The starting design was a 119-residue nanobody set against a TfoX/Sxy family protein from Rickettsia, which it met with all three CDR loops and part of its framework. All structures and binding outcomes described here were computed, not measured.

Target sequence, possibly a single domain of the protein: MFGGYGIYKGGVMIGIIKSNELYFKSDLSTYEYFQSFGSEPFVYQSKGKLVTLSYWKVLSEIMEDQELLGKWFKLALNAAINSQKKK

Starting nanobody: QVQLVESGGGLVQAGGSLRLSCAASGSILSVNVMGWYRQAPGKQRELVAAITRGGTTIYADSVKGRFTISRDNAKNTVYLQMNSLKPGDTAVYYCNLAQILPDGNDDYWGQGTQVTVSS

The two are predicted to dock like this:
Amino acid sequence: MFGGYGIYKGGVMIGIIKSNELYFKSDLSTYEYFQSFGSEPFVYQSKGKLVTLSYWKVLSEIMEDQELLGKWFKLALNAAINSQKKK
Amino acid sequence: QVQLVESGGGLVQAGGSLRLSCAASGSILSVNVMGWYRQAPGKQRELVAAITRGGTTIYADSVKGRFTISRDNAKNTVYLQMNSLKPGDTAVYYCNLAQILPDGNDDYWGQGTQVTVSS
């Protein structure tokens, strides 16, 4: 396992906490927005390979801005809900 | 569209050091992970170390404390400082650049450089 914790809203996993860093769920519609802030996806090693998850680091400037944090949270919730419905 | 040029391999006695370099050029996306894999004869290629553009590092357990990965983002160059080398580190070392995309990563690989550690 990647050694972190899942964060849930209404039974849907919207984020990960690892090493005191928060990551929010992304999908095809949101990853460019998260990327535009200089964020990066969560990566870890498993079985000698690099694994990348669709969860993007919530940077300190986002954490400290209520409007941005709220928008990132809403986007992560929508991405998590959509990922439970195939495609 | 992305080219990787490796250097720094060779023959070294156990306990010695080598420094690998890999310069990437071409159409490099802003979200990427650079790293080093190695493959010994008869074995599968496996991750040695990786570093994100933001500086997050990942190491295989077998090299922690002996190898240090770093990168120069302005030059798109990744380095692997290999200290306290052991015969078990003998392998072909491959530079990797993984461009992170929403549908999966695009991986680019160097030609490989031989590292041989004699006892």

Residues are numbered sequentially along each chain, not by an antibody scheme. In CDR1, Ser30 hydrogen-bonded to Gln35 on a target helix, Val31 nestled against target Gln35, Pro41 and Trp56, and Val33 rested on target Leu50. CDR2 held the target's loop residue Glu40 through hydrogen bonds from Thr52 and the backbone of Arg53 and Gly54, while Ile58 lay on the target strand residues Val43 and Tyr44. Framework Leu47 leaned on target Gln45 and Lys49 and bonded backbone to backbone with target Gly48. In CDR3, Ile100 met target Pro41 and Thr52, Pro102 met target Leu28 and Tyr31, and Asn105 hydrogen-bonded to target Thr52.

In round 1, with Ile58Val + Asp103Glu present, the binder's hold on the target was predicted to tighten. Valine, one carbon smaller than isoleucine, kept the contacts with target Val43 and Tyr44 and added Gln45, perhaps because it let CDR2 settle closer to the strand. Asp103 had grazed target Leu28, whereas the glutamate found no lasting partner. Neither substitution was tested alone, and both entered the parent sequence, the best design so far and the basis for the next round.

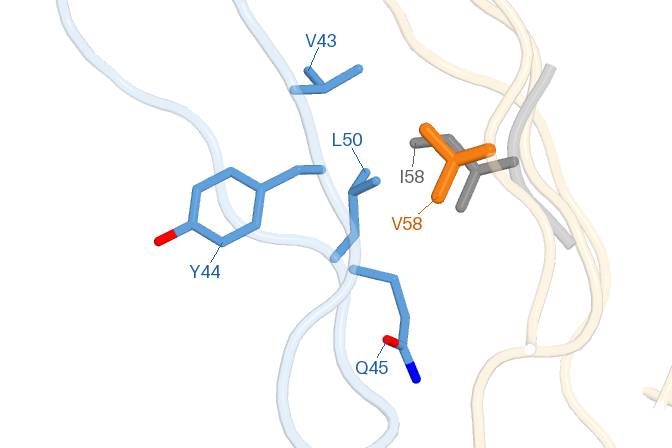
Ile58Val is shown beside target Val43, Tyr44, Gln45 and Leu50, with the old side chain gray, the new one orange and target residues blue. Throughout, dashed lines are the polar contacts of just the one model drawn; some don't hold up in repeat predictions, and the text doesn't count them.

In round 2, the binder bearing Ser30Arg + Val31Ile underperformed the parent sequence in the prediction. Arginine kept the hydrogen bond to target Gln35 and also lay against that residue, while isoleucine touched the same partners as valine. Added contact therefore did not guarantee a better design, and the pair was dropped.

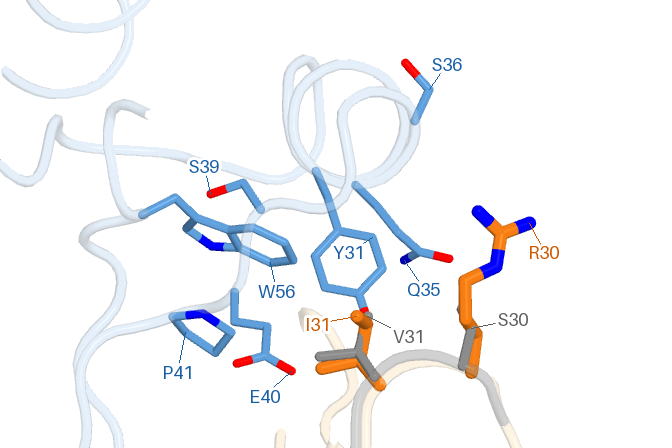
Ser30Arg + Val31Ile is shown with target residues including Gln35, Pro41 and Trp56.

Round 3's Val31Ile + Ile100Met pushed predicted binding sharply downward. In the parent sequence, Ile100 sat against target Pro41 and Thr52 and made a backbone hydrogen bond to target Tyr31. The variant could not be placed reliably, so its contacts were unknown. Both positions bordered target Pro41, and a larger residue at one with a flexible, unbranched one at the other may have spoiled that fit.

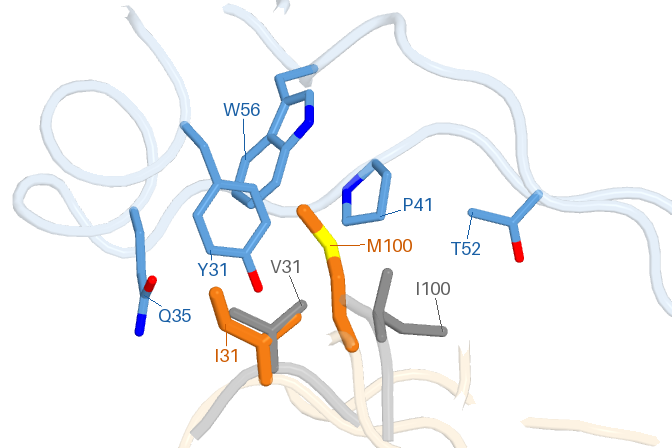
Val31Ile + Ile100Met is laid onto the parent's pose beside target Tyr31, Gln35, Pro41, Thr52 and Trp56.

Val31Ile + Thr52Ser, in round 4, was expected to be highly detrimental to binding. The binder's Thr52 had hydrogen-bonded to target Glu40, but no dependable arrangement emerged for the variant. Serine keeps the hydroxyl and lacks the methyl group that may help orient it, though its effect could not be separated from that of Val31Ile.

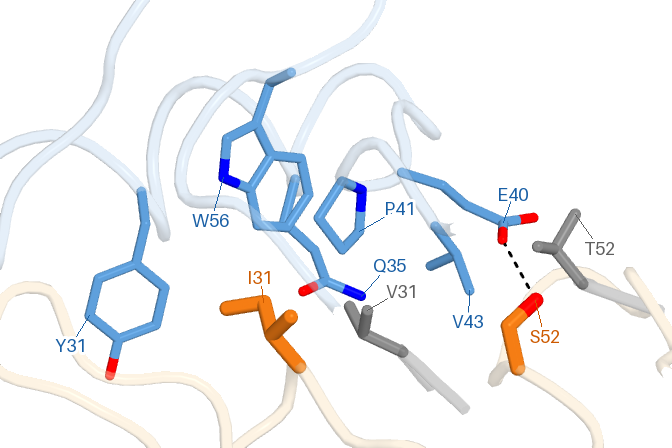
Val31Ile + Thr52Ser appears with target residues including Gln35, Glu40, Pro41 and Trp56.

After Val58Ile + Gln99Asp in round 5, the modelled interface was much less stable. Restoring isoleucine gave up the contact with target Gln45, and binder Leu47 lost its packing against target Lys49. This fitted a preference for valine at position 58. However, the new negative charge at position 99 could also have mattered, although neither residue there steadily touched the target.

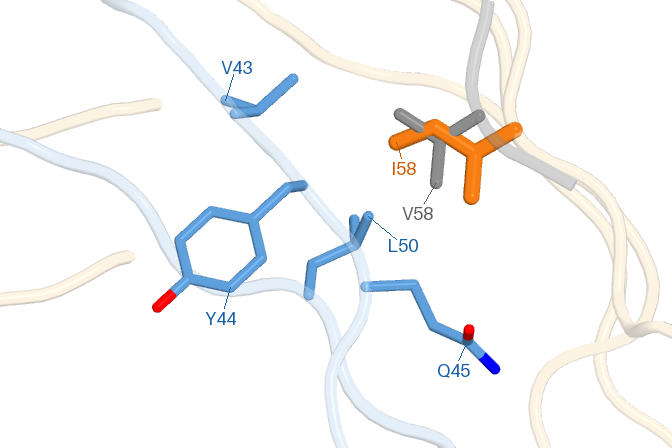
Val58Ile is drawn beside target Val43, Tyr44, Gln45 and Leu50.

With Val58Trp in place in round 6, the binder's hold was predicted to loosen greatly. Valine had fitted against target Val43, Tyr44 and Gln45, whereas the tryptophan variant found no convincing position. The large indole ring probably needed more room than this strand allowed.

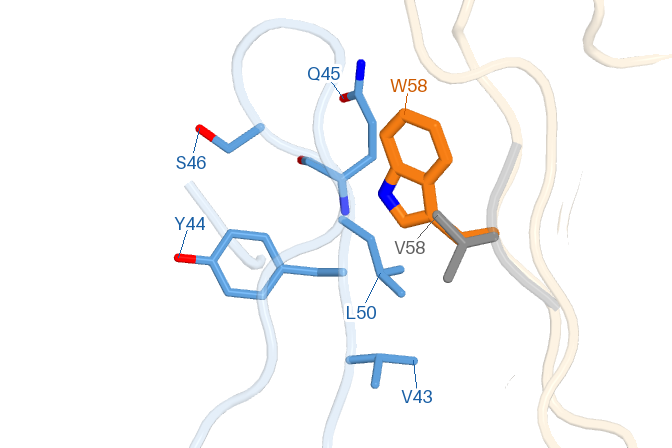
Val58Trp is overlaid on the parent's pose near target Val43, Tyr44, Gln45, Ser46 and Leu50.

In round 7, the binder bearing Val31Ile alone was computed to underperform the parent sequence. Isoleucine still met target Gln35, Pro41 and Trp56, so no lost partner explained the decline. A reasonable inference was that valine already filled the space and an extra carbon strained the fit.

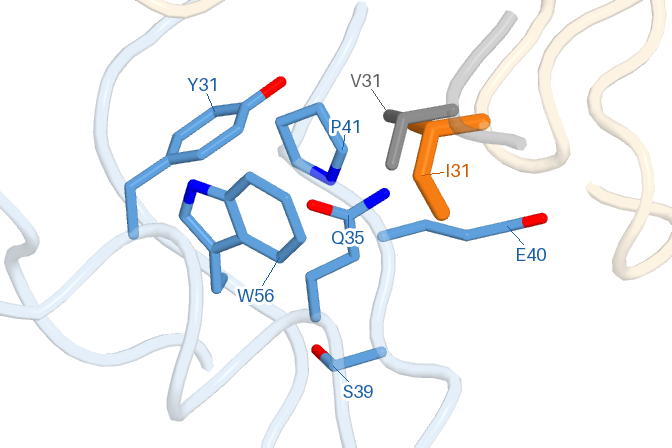
Val31Ile is shown among target residues including Gln35, Pro41 and Trp56.

Val33Leu, in round 8, drove predicted binding steeply downward. Valine had rested on target Leu50, and with leucine the complex lacked a trustworthy structure. Both side chains are hydrophobic, but leucine is longer and branches farther from the backbone, which suggested that shape mattered here.

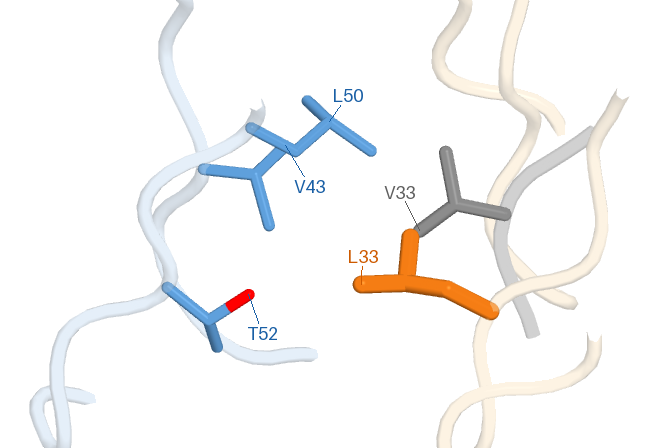
Val33Leu appears next to target Val43, Leu50 and Thr52.

Round 9's Ser30Thr was predicted to be neutral for binding. The hydrogen bond to target Gln35 gave way to packing against the same residue, so that bond appeared replaceable. The parent sequence kept serine.

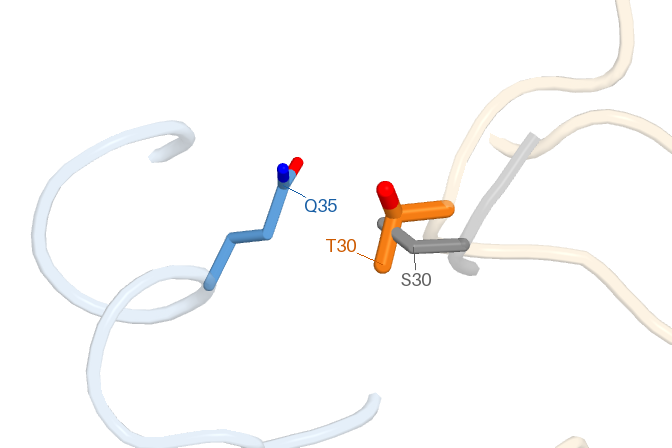
Ser30Thr is drawn with target Gln35.

The computed interface after Thr52Ser + Ile100Ala, in round 10, was far less stable, and the variant's placement was uncertain. Serine altered a hydrogen-bond partner of target Glu40, while alanine removed most of the side chain that had covered target Pro41 and Thr52. Either trimming, or both, could have been responsible.

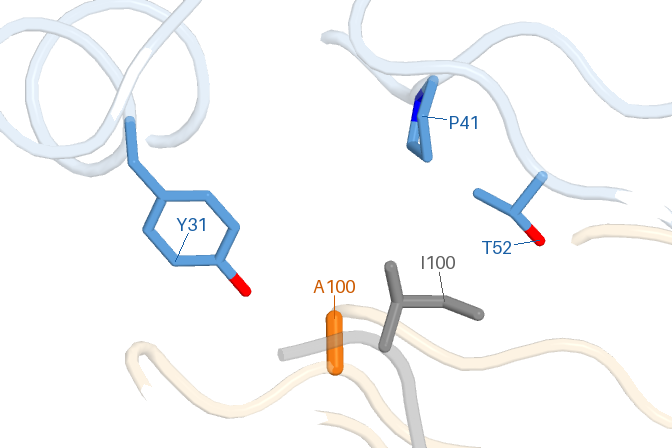
Ile100Ala is laid onto the parent's pose beside target Tyr31, Pro41 and Thr52.

Once Arg53Tyr was present in round 11, the binder's hold was expected to loosen. Arginine's backbone had hydrogen-bonded to target Glu40, which tyrosine only brushed, although binder Thr52 gained packing against that glutamate. Removing a positive charge near an acidic residue may have contributed, as may a shift in the loop.

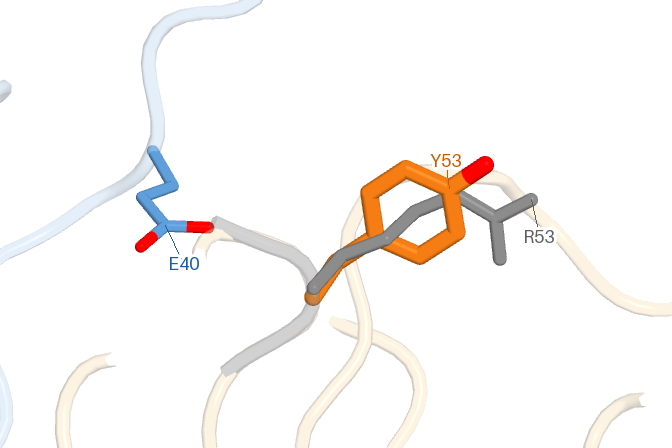
Arg53Tyr is shown beside target Glu40.

In round 12, the binder bearing Val33Ser + Val58Tyr fell far short of the parent sequence in the prediction, with no well-defined fit. Serine put a small polar group where valine had met target Leu50, and tyrosine put a ring where valine had met target Val43, Tyr44 and Gln45. The result echoed Val58Trp, but could not be assigned to one substitution.

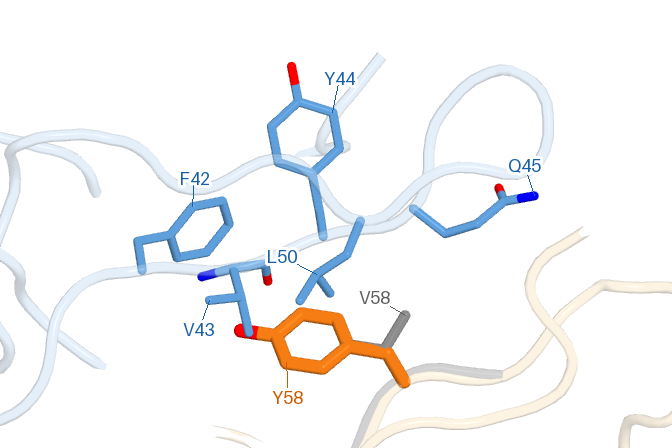
Val58Tyr is overlaid on the parent's pose with target Phe42, Val43, Tyr44, Gln45 and Leu50.

Ala50Met, in round 13, sent modelled binding far downward. The binder's alanine had only skimmed target Leu50, which might have looked like a gap to fill. Yet the methionine variant could not be positioned with confidence, suggesting too little space for a long side chain.

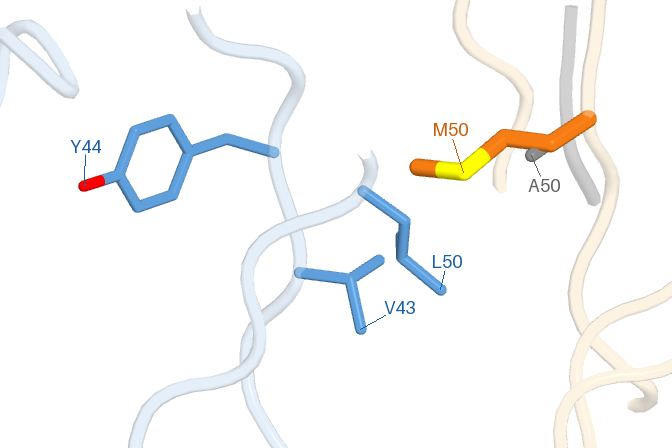
Ala50Met appears beside target Val43, Tyr44 and Leu50.

Round 14's Leu29Gly was predicted to benefit binding. Neither residue made lasting contact with the target, and binder Asn105 lost its hydrogen bond to target Thr52, so the contacts did not explain the gain. Glycine permits backbone shapes that leucine disfavors and may have relaxed CDR1. The substitution joined the parent sequence.

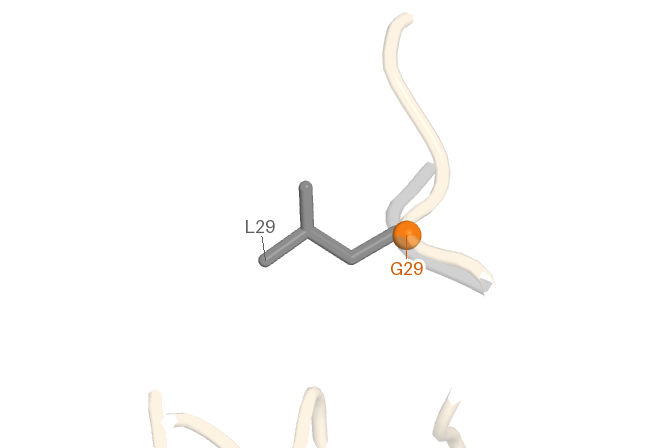
Leu29Gly is shown with no target residue close enough to draw.

After Asp106Glu in round 15, the modelled interface was about as stable as before. This CDR3 side chain kept its charge, grew by one carbon and engaged the target in neither form. Aspartate was retained.

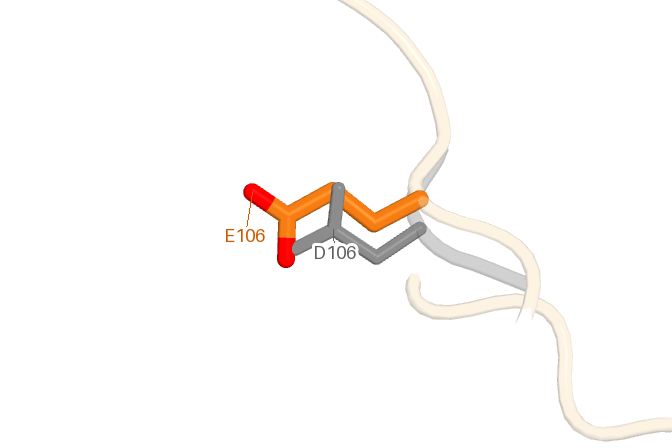
Asp106Glu appears without any target residue in drawing range.

With Ala98Val present in round 16, the binder's hold was predicted to tighten. Alanine had no stable partner, whereas valine lightly touched target Leu50. Elsewhere, binder Thr52 gained packing against target Val43, and Asn105 recovered its hydrogen bond to target Thr52 as Ile100 lost contact with that residue. The benefit may have come from a small resettling of the whole interface. Val98 was carried into the parent sequence.

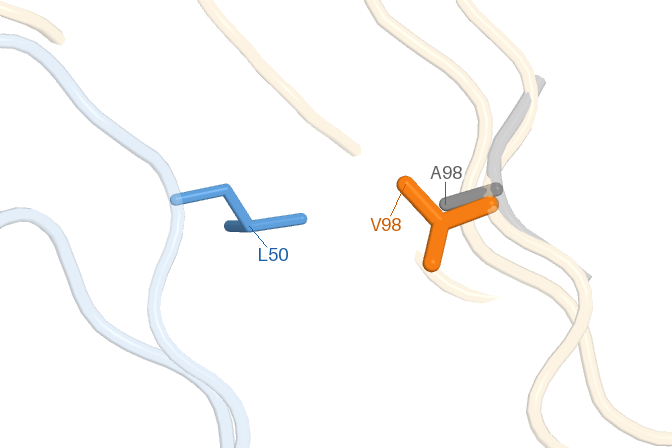
Ala98Val is drawn beside target Leu50.

In round 17, the binder bearing Gln99Met was computed to perform like the parent sequence. Neither the polar amide nor the hydrophobic thioether held a steady target contact, which fitted the lack of effect. Glutamine stayed.

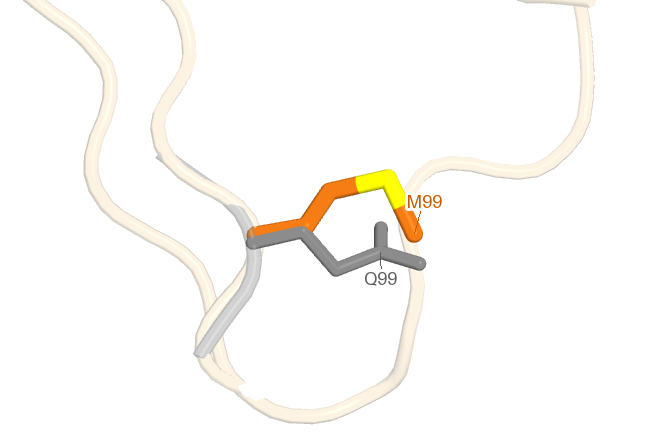
Gln99Met is shown with no target residue near enough to include.

Round 18's Val33Phe + Thr52Val pushed predicted binding strongly downward and left no reliable structure. Binder Thr52 had packed against target Glu40 and Val43 and hydrogen-bonded to the former, and valine has a similar shape but no hydroxyl. Phenylalanine, meanwhile, brought a bulky ring to the contact with target Leu50. A lost bond and crowding were both plausible causes.

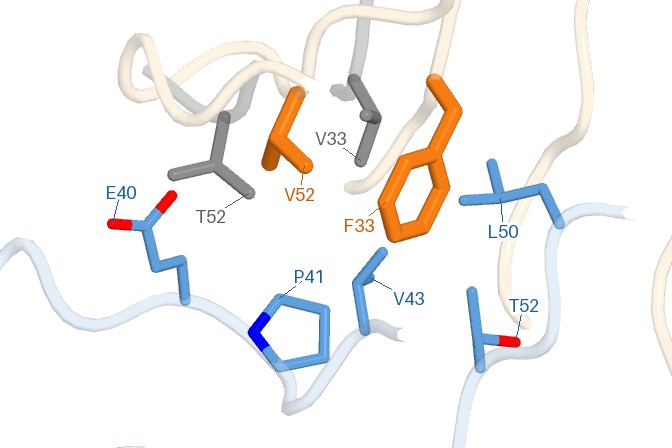
Val33Phe + Thr52Val appears with target Glu40, Pro41, Val43, Leu50 and Thr52.

In round 19, Asp106Glu, now tried alongside Val98, was again expected to be neutral for binding. Neither acidic side chain formed a lasting contact with the target, and the substitution was not kept.

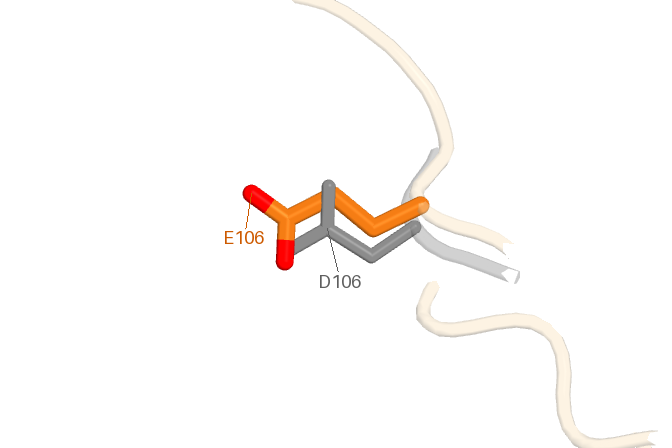
Asp106Glu is drawn with no target residue close enough to appear.

The best design overall came from round 16. It carried Leu29Gly + Ile58Val + Ala98Val + Asp103Glu and was predicted to bind far better than the starting nanobody.

Final sequence: QVQLVESGGGLVQAGGSLRLSCAASGSIGSVNVMGWYRQAPGKQRELVAAITRGGTTVYADSVKGRFTISRDNAKNTVYLQMNSLKPGDTAVYYCNLVQILPEGNDDYWGQGTQVTVSS

Its interface was modelled with confidence. Binder Val33, Leu47 and Ala50 gathered around target Leu50, whose backbone formed a hydrogen bond with framework Tyr37. Binder Thr52 and Gly54 bonded to target Glu40, while Ile100 and Pro102 engaged target Tyr31.

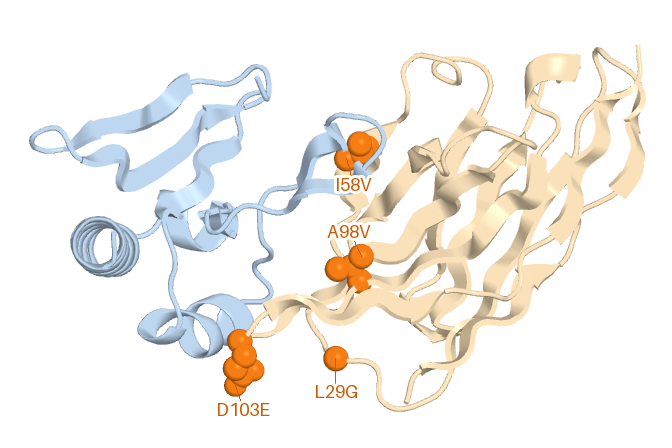
The whole final complex is shown with the target pale blue, the binder pale orange and the side chains that differ from the start as orange spheres.

Taken together, the predictions favored compact hydrophobic side chains on the binder: Val31 against target Pro41 and Trp56, Val33 and Ala50 around target Leu50, and Val58 along the target strand from Val43 to Gln45. They also favored keeping Arg53 and the branched, hydroxyl-bearing Thr52 near target Glu40, and Ile100 on target Pro41, although binder positions 52 and 100 were changed only in pairs. Gains also came from positions with little direct contact, namely glycine at 29 and valine at 98, while threonine at 30, methionine at 99 and glutamate at 106 made little difference. Above all, the predictions argued against longer or bulkier side chains at binder positions 31, 33, 50 and 58, where this target appeared to leave little room to spare.